Biochemist: What surface does this nanobody cover on its target, a LysR family transcriptional regulator from Bacteroidota?

Structural biologist: A mostly helical face that mixes charged, polar and aromatic side chains. All the structures and affinity changes here are computational predictions, not observations.

Biochemist: The target sequence is: MTELKTEFTGKLYLEVKGERVIGPGRVELLERIQESGSIRQAALQMKMSYRQAWQFIDHMNTHLGEPVIVSSRGGKGGGKAAITPKGLEVIALFKAFHAEFQQFLRNKNSQTEF

The starting nanobody, numbered sequentially rather than by an antibody scheme, is: EVQLLESGGGLVQPGGSLRLSCAASGRTDDILAMAWFRQAPGKERELVSEISPGGSTKYADSVKGRFTISRDNSKNTLYLQMNSLKPEDTAVYYCNALADEEGRAVEYWGQGTLVTVSS

Predicted structure:
């Protein structure tokens, strides 16, 4: 046994054809849009510009094959935004796996000695 | 980290054409979107054109119909075809890449390439 305190860590991502599409940051963005109804407000809360947030959303919509967020006015600049049923499904699936993944890491770290 | 290198700028007469290129290198896997910005003397940097992850494009009103953005993902290269150039297009043109680094939006910029449209 060593005196070193060690910890295995990891991050969970959902990939589509080798592309990282969903991760903890993307889920946070989706949840903030769901809560506020506003891409602009969610972007402010995550310290990114509206342009940057929109590009994250476009990336998810593109690689998931259907929208996770839609605008009530169909575009940029200030309409209402809504999470789609696909978006809700993705959030729920990712969060469930993420919780299991974090529990697995906690269990292994409590059992691991160097 | 991402490095961007622009090329293709120069002096051209009104009505002429130029094609700008931007080569991306480094950790290009994280790049989501790429864009061209420009900065004319005494003005703020402005978005000229952007290509999104899904391939959709956006143009400033002043360049619509004259400029075409394109991206070759296999070469990590961004292009701007500039036709029907006007003196007001004179500016330093900057390549921009937007990356997602662990949920954080990070932008990378090239050093710029000068385009001068003059008689």
């Amino acid at each position: 046994m060593t005196e070193l305190k060690t910890e295995f860590t990891g991050k969970l991502y959902l990939e589509v054809k080798g592309e990282r599409v969903i991760g903890p940051g993307r889920v946070e963005l989706l949840e903030r849009i769901q809560e506020s109804g506003s891409i602009r407000q969610a972007a402010l809360q995550m310290k990114m510009s509206y342009r940057q947030a929109w590009q994250f959303i476009d990336h998810m919509n593109t690689h998931l094959g259907e929208p996770v967020i839609v605008s009530s006015r169909g575009g940029k600049g200030g309409g209402k935004a809504a999470i789609t049923p696909k978006g809700l499904e993705v959030i729920a699936l990712f969060k469930a796996f993420h919780a299991e993944f974090q529990q697995f890491l906690r269990n292994k770290n409590s059992q691991t000695e160097f | 980290e991402v490095q961007l290198l622009e090329s293709g700028g120069g002096l051209v007469q009104p009505g002429g054409s130029l094609r700008l290129s931007c080569a991306a290198s480094g950790r290009t896997d994280d790049i989501l979107a790429m864009a061209w910005f420009r900065q004319a003397p005494g003005k703020e940097r402005e978005l000229v054109s952007e290509i999104s992850p899904g391939g959709s494009t956006k143009y400033a009103d002043s360049v619509k119909g004259r400029f075409t953005i394109s991206r070759d993902n296999s070469k990590n290269t961004l292009y701007l075809q500039m036709n029907s150039l006007k003196p007001e297009d004179t500016a330093v043109y900057y390549c921009n890449a937007l990356a997602d680094e662990e949920g954080r939006a990070v932008e990378y910029w090239g050093q710029g390439t000068l385009v001068t449209v003059s008689s």

What comes of editing its CDR2 with Glu50 to Asn, Pro53 to Val and Gly54 to Pro?

Structural biologist: Together they are expected to reduce affinity sharply. Originally, Glu50 forms a salt bridge with target Arg51, Pro53 rests against target Asp58 and His59, and the Gly54 backbone hydrogen-bonds to Asp58. The variant has no reliable placement, and no edit can be singled out.

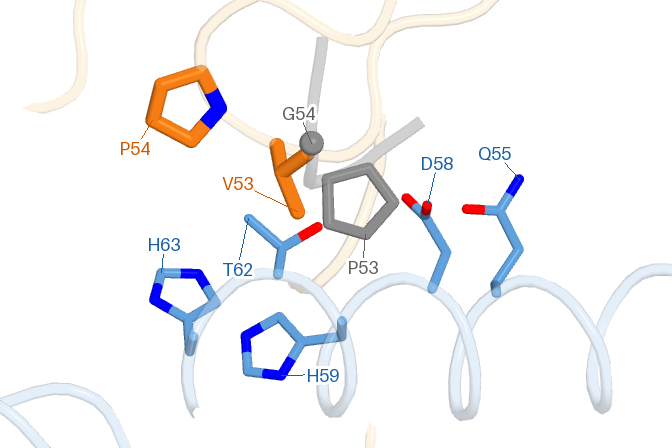
Pro53 to Val and Gly54 to Pro near target Asp58 and His59, with old side chains gray, new ones orange and target residues blue. Dashes in these pictures mark polar contacts in a single prediction; a bond that most other predictions lack is treated as absent in the text.

Biochemist: And Gly54 to Glu alone?

Structural biologist: A large drop in affinity is expected, and the binding mode becomes uncertain. Glutamate may be repelled by target Asp58, the glycine's hydrogen-bond partner, or simply be too big.

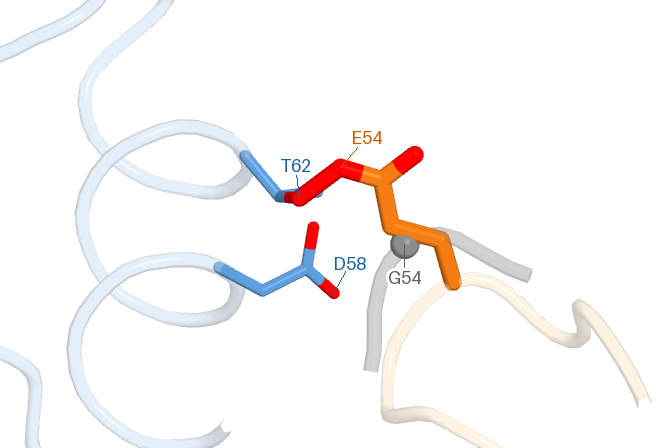
Gly54 to Glu, with target Asp58 and Thr62.

Biochemist: What about Leu32 to Ser in CDR1, with Ala99 to Leu in CDR3?

Structural biologist: The pair is expected to reduce affinity greatly. Leu32 lies against target Phe56 and His59, while Ala99 only grazes Phe56. Serine may suit those rings poorly, but no dependable complex emerges to show it.

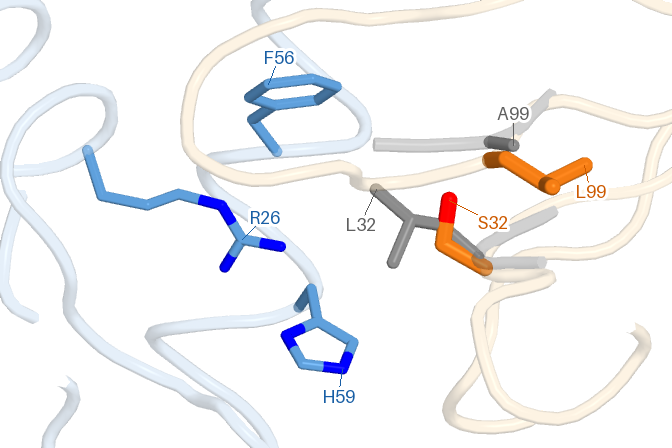
Leu32 to Ser and Ala99 to Leu, overlaid on the earlier pose beside target Phe56 and His59.

Biochemist: Next come Ser52 to Thr, Leu98 to Gln and Ala99 to Glu.

Structural biologist: Expected affinity falls steeply. In the running best, Ser52 hydrogen-bonds to target Gln55, and CDR3's Leu98 leans on target Gln52 and Gln55. Making that loop more polar could weaken its packing, though the new arrangement is unresolved.

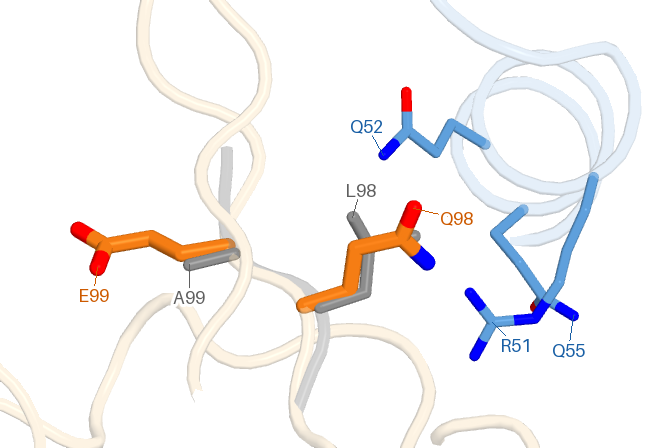
Leu98 to Gln and Ala99 to Glu, overlaid on the earlier pose near target Gln52 and Gln55.

Biochemist: How does Gly54 to Ala fare?

Structural biologist: It is expected to reduce affinity. Alanine touches target Thr62 in place of the backbone bond to Asp58, while binder Ser52 loses its bond to target Gln55 and Pro53 leaves Asp58. Since both alanine and glutamate cost something, I infer that the loop needs glycine's small size or flexibility.

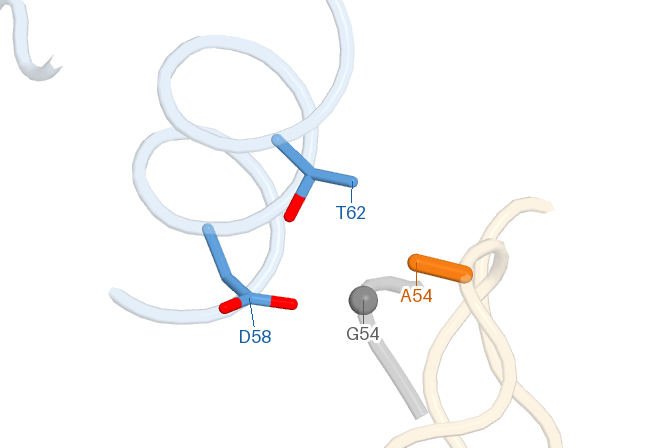
Gly54 to Ala, with target Asp58 and Thr62.

Biochemist: Take Ala33 to Gln, Asn96 to Val and Ala105 to Leu.

Structural biologist: That design is expected to reduce affinity severely, and it docks unreliably. Ala33 fits against target Gln55, and CDR3's Ala105 against target Met48, Gln52 and Phe56, so larger residues may crowd them. Valine's side chain also cannot make Asn96's hydrogen bond to target Arg51.

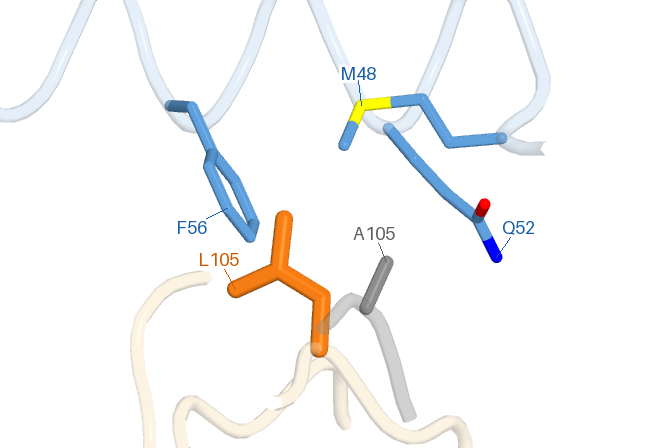
Ala105 to Leu, overlaid on the earlier pose among target Met48, Gln52 and Phe56.

Biochemist: What does Pro53 to Asp do?

Structural biologist: It is expected to enhance affinity, and becomes the running best. Where proline sat against target Asp58 and His59, aspartate hydrogen-bonds to target His63, and binder Lys58 now meets target Trp54. These gains apparently outweigh the nearby like charge of target Glu19 and the loss of binder Gly54's backbone bond.

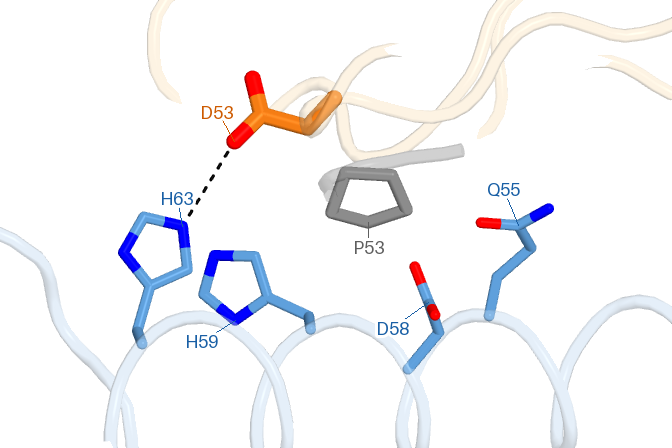
Pro53 to Asp, with target Asp58, His59 and His63.

Biochemist: On that background, what about Leu32 to Phe, Ala33 to Arg and Leu98 to Asn?

Structural biologist: A major loss of affinity is expected. These residues cover target Gln52, Gln55, Phe56 and His59. Added bulk in CDR1 or lost hydrophobic surface in CDR3 could be responsible, but there is no credible pose to inspect.

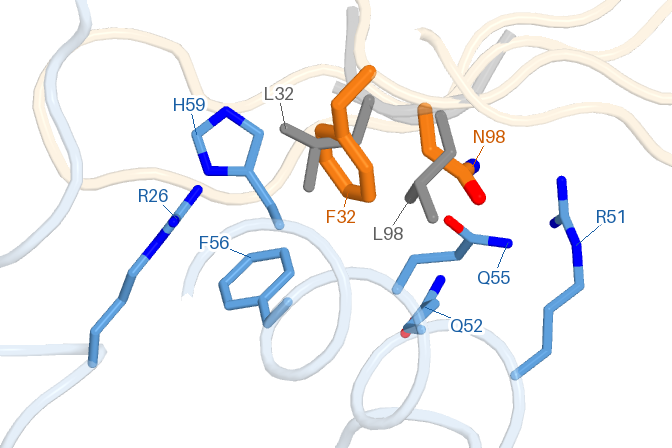
Leu32 to Phe and Leu98 to Asn, overlaid on the earlier pose near target Gln55, Phe56 and His59.

Biochemist: And Leu32 to Ala by itself?

Structural biologist: This edit is expected to reduce affinity. Alanine still reaches target Phe56 and His59, presumably burying less surface. Binder Ser52 switches its hydrogen bond from target Gln55 to Asp58, while binder Leu98 and Asp100 gain packing against target Phe56 and Arg26 respectively, apparently without making up the difference.

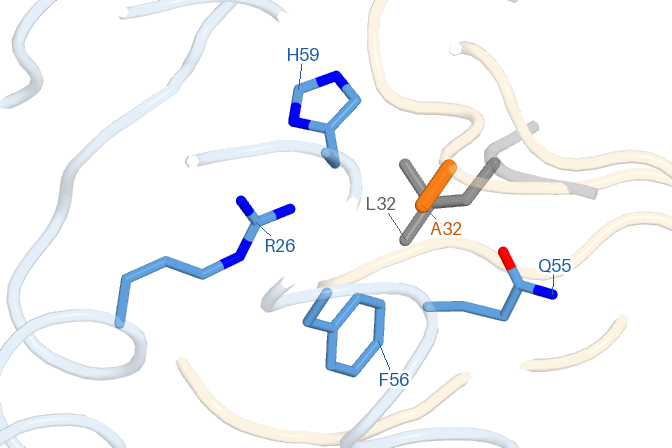
Leu32 to Ala, with target Arg26, Gln55, Phe56 and His59.

Biochemist: In CDR3, how do Arg104 to Phe, Ala105 to His and Glu107 to Trp turn out?

Structural biologist: They are expected to reduce affinity drastically, leaving the pose undetermined. Arg104 only skims target Phe56, but Ala105 nestles against it, where a ring may not fit. Tryptophan also cannot replace Glu107's salt bridge to target Arg51.

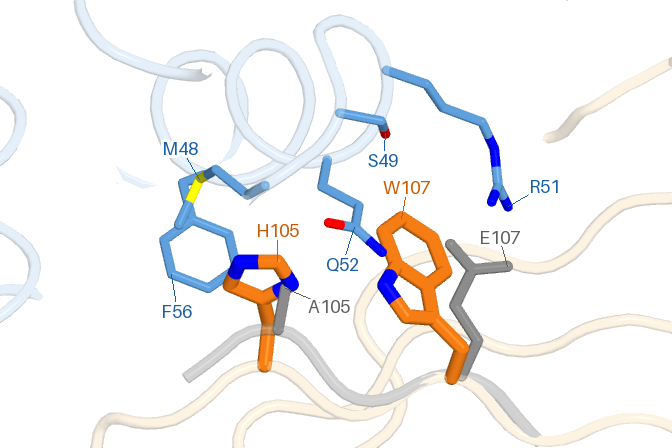
Ala105 to His and Glu107 to Trp, overlaid on the earlier pose near target Arg51, Gln52 and Phe56.

Biochemist: Then Asp30 to Ser with Ala105 to Pro?

Structural biologist: This pair is expected to enhance affinity, and both carry forward into the running best. Proline keeps alanine's contacts with target Gln52 and Phe56 and brings target Met48 back within reach; its compact ring may also steady CDR3. CDR1 position 30 makes no persistent contact either way here, but its contribution cannot be excluded.

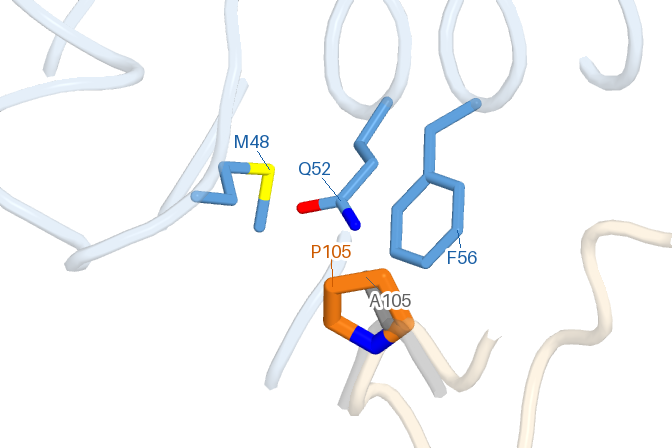
Ala105 to Pro, with target Met48, Gln52 and Phe56.

Biochemist: What follows from Leu32 to Phe, Ser52 to Ile and Lys58 to Ser?

Structural biologist: Affinity is expected to fall substantially. Isoleucine lacks the hydroxyl that bonds to target Gln55, serine is probably too short to reach target Trp54, and phenylalanine may crowd target Phe56 and His59. With the docking uncertain, these remain guesses.

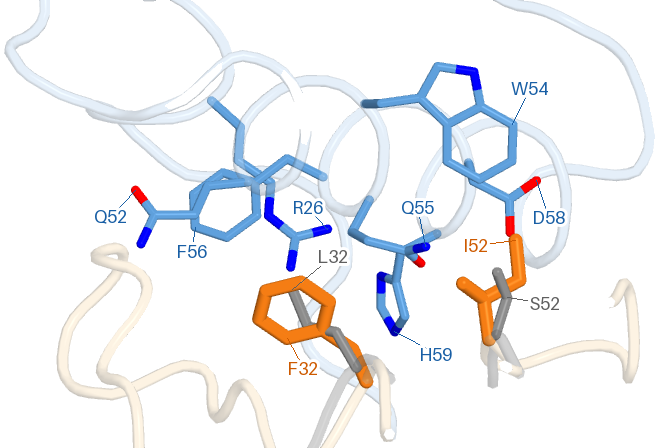
Leu32 to Phe and Ser52 to Ile, overlaid on the earlier pose near target Gln55, Phe56 and His59.

Biochemist: Now Arg27 to Ile, Leu32 to Ala and Glu102 to Gly.

Structural biologist: The combination is expected to enhance affinity, so all three enter the running best. Ala32 adds target Gln55 to its Phe56 and His59 contacts, and binder Leu98 gains Phe56. CDR3 position 102 gives up a salt bridge with target Lys11 and only brushes target Tyr13 and Gly25, while CDR1 position 27 makes no lasting contact. The contacts don't fully explain the gain. Ala32 alone was unfavorable earlier, so its effect may depend on the surrounding sequence.

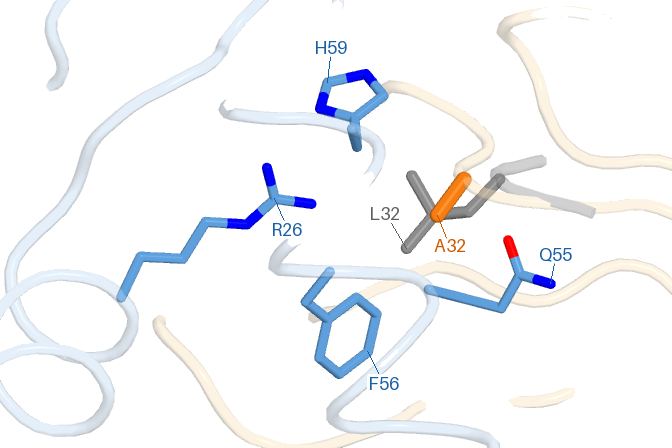
Leu32 to Ala, with target Gln55, Phe56 and His59.

Biochemist: What about Gly103 to Gln, also in CDR3?

Structural biologist: It is expected to reduce affinity. Glycine lightly touches target Gly25, Arg26 and Met48, whereas glutamine presses against target Pro24 and Gly25. Closer contact brings no predicted benefit, perhaps because the loop needs glycine's backbone freedom.

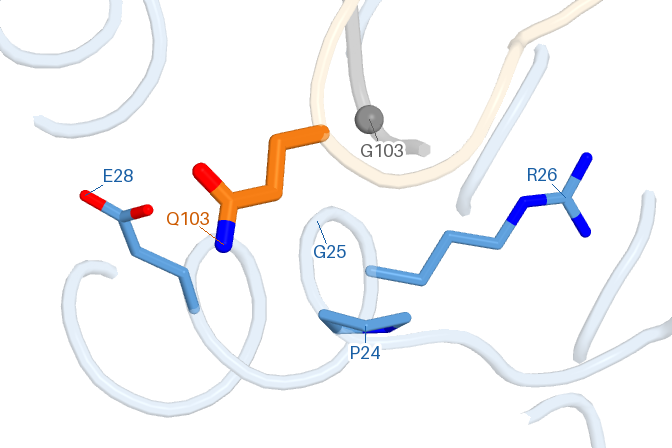
Gly103 to Gln, with target Pro24, Gly25 and Arg26.

Biochemist: And Glu107 to Thr?

Structural biologist: This single edit is expected to reduce affinity dramatically, and the complex loses definition. Glutamate forms a salt bridge with target Arg51 and a hydrogen bond with target Gln52. Short, neutral threonine probably supplies neither.

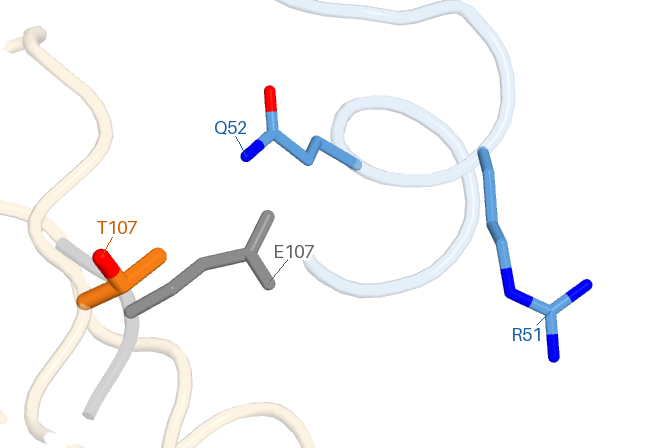
Glu107 to Thr, with target Arg51 and Gln52.

Biochemist: How about Ala32 to Asn with Pro105 to Ala?

Structural biologist: Expected affinity is much lower, with no trustworthy docking. Both positions contact target Phe56. A polar amide may sit badly there, and restoring alanine may loosen the contact with target Met48, but the effects are inseparable.

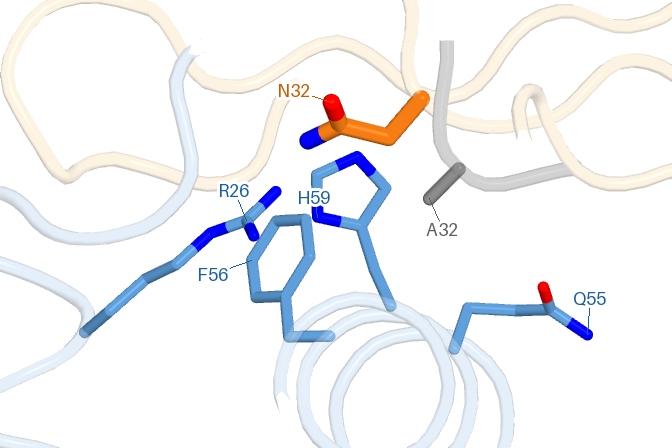
Ala32 to Asn, with target Gln55, Phe56 and His59.

Biochemist: What happens with Glu50 to Leu?

Structural biologist: It is expected to reduce affinity heavily, and no convincing complex forms in the model. Glu50 lies along target Arg51 and Gln55, making a salt bridge to the former and a hydrogen bond to the latter. Leucine offers similar bulk but neither bond, suggesting that the carboxylate matters.

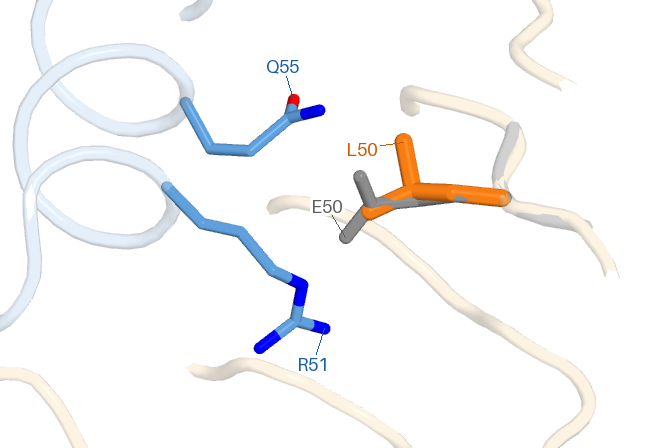
Glu50 to Leu, overlaid on the earlier pose beside target Arg51 and Gln55.

Biochemist: Which design is best overall?

Structural biologist: The one carrying Ile27, Ser30, Ala32, Asp53, Gly102 and Pro105. It is expected to enhance affinity greatly over the start. In its confidently modelled interface, Ser30 also hydrogen-bonds to the backbone of target Arg20.

Its sequence is: EVQLLESGGGLVQPGGSLRLSCAASGITDSIAAMAWFRQAPGKERELVSEISDGGSTKYADSVKGRFTISRDNSKNTLYLQMNSLKPEDTAVYYCNALADEGGRPVEYWGQGTLVTVSS

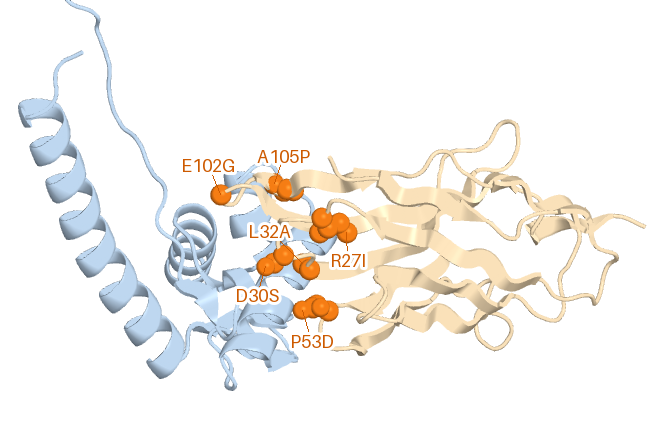
The final complex, with the target pale blue, the binder pale orange and side chains that differ from the start as orange spheres.

Biochemist: So what does this target want from a binder?

Structural biologist: The predictions favor acidic side chains at binder positions 50 and 107 to hold target Arg51, and aspartate at 53 to bond with target His63. Binder Phe37 and Asn96 also meet Arg51, and Asp100 pairs with target Arg26, though none is tested alone. Around target Gln52, Gln55 and Phe56, they favor compact or aliphatic residues: Ala33, Leu98, Pro105, and leucine or alanine at 32 depending on context.

They argue against neutralizing Glu50 or Glu107, and against replacing binder Gly54 or Gly103. Large or polar replacements at the nonpolar positions also look unfavorable, although that evidence comes only from combined edits.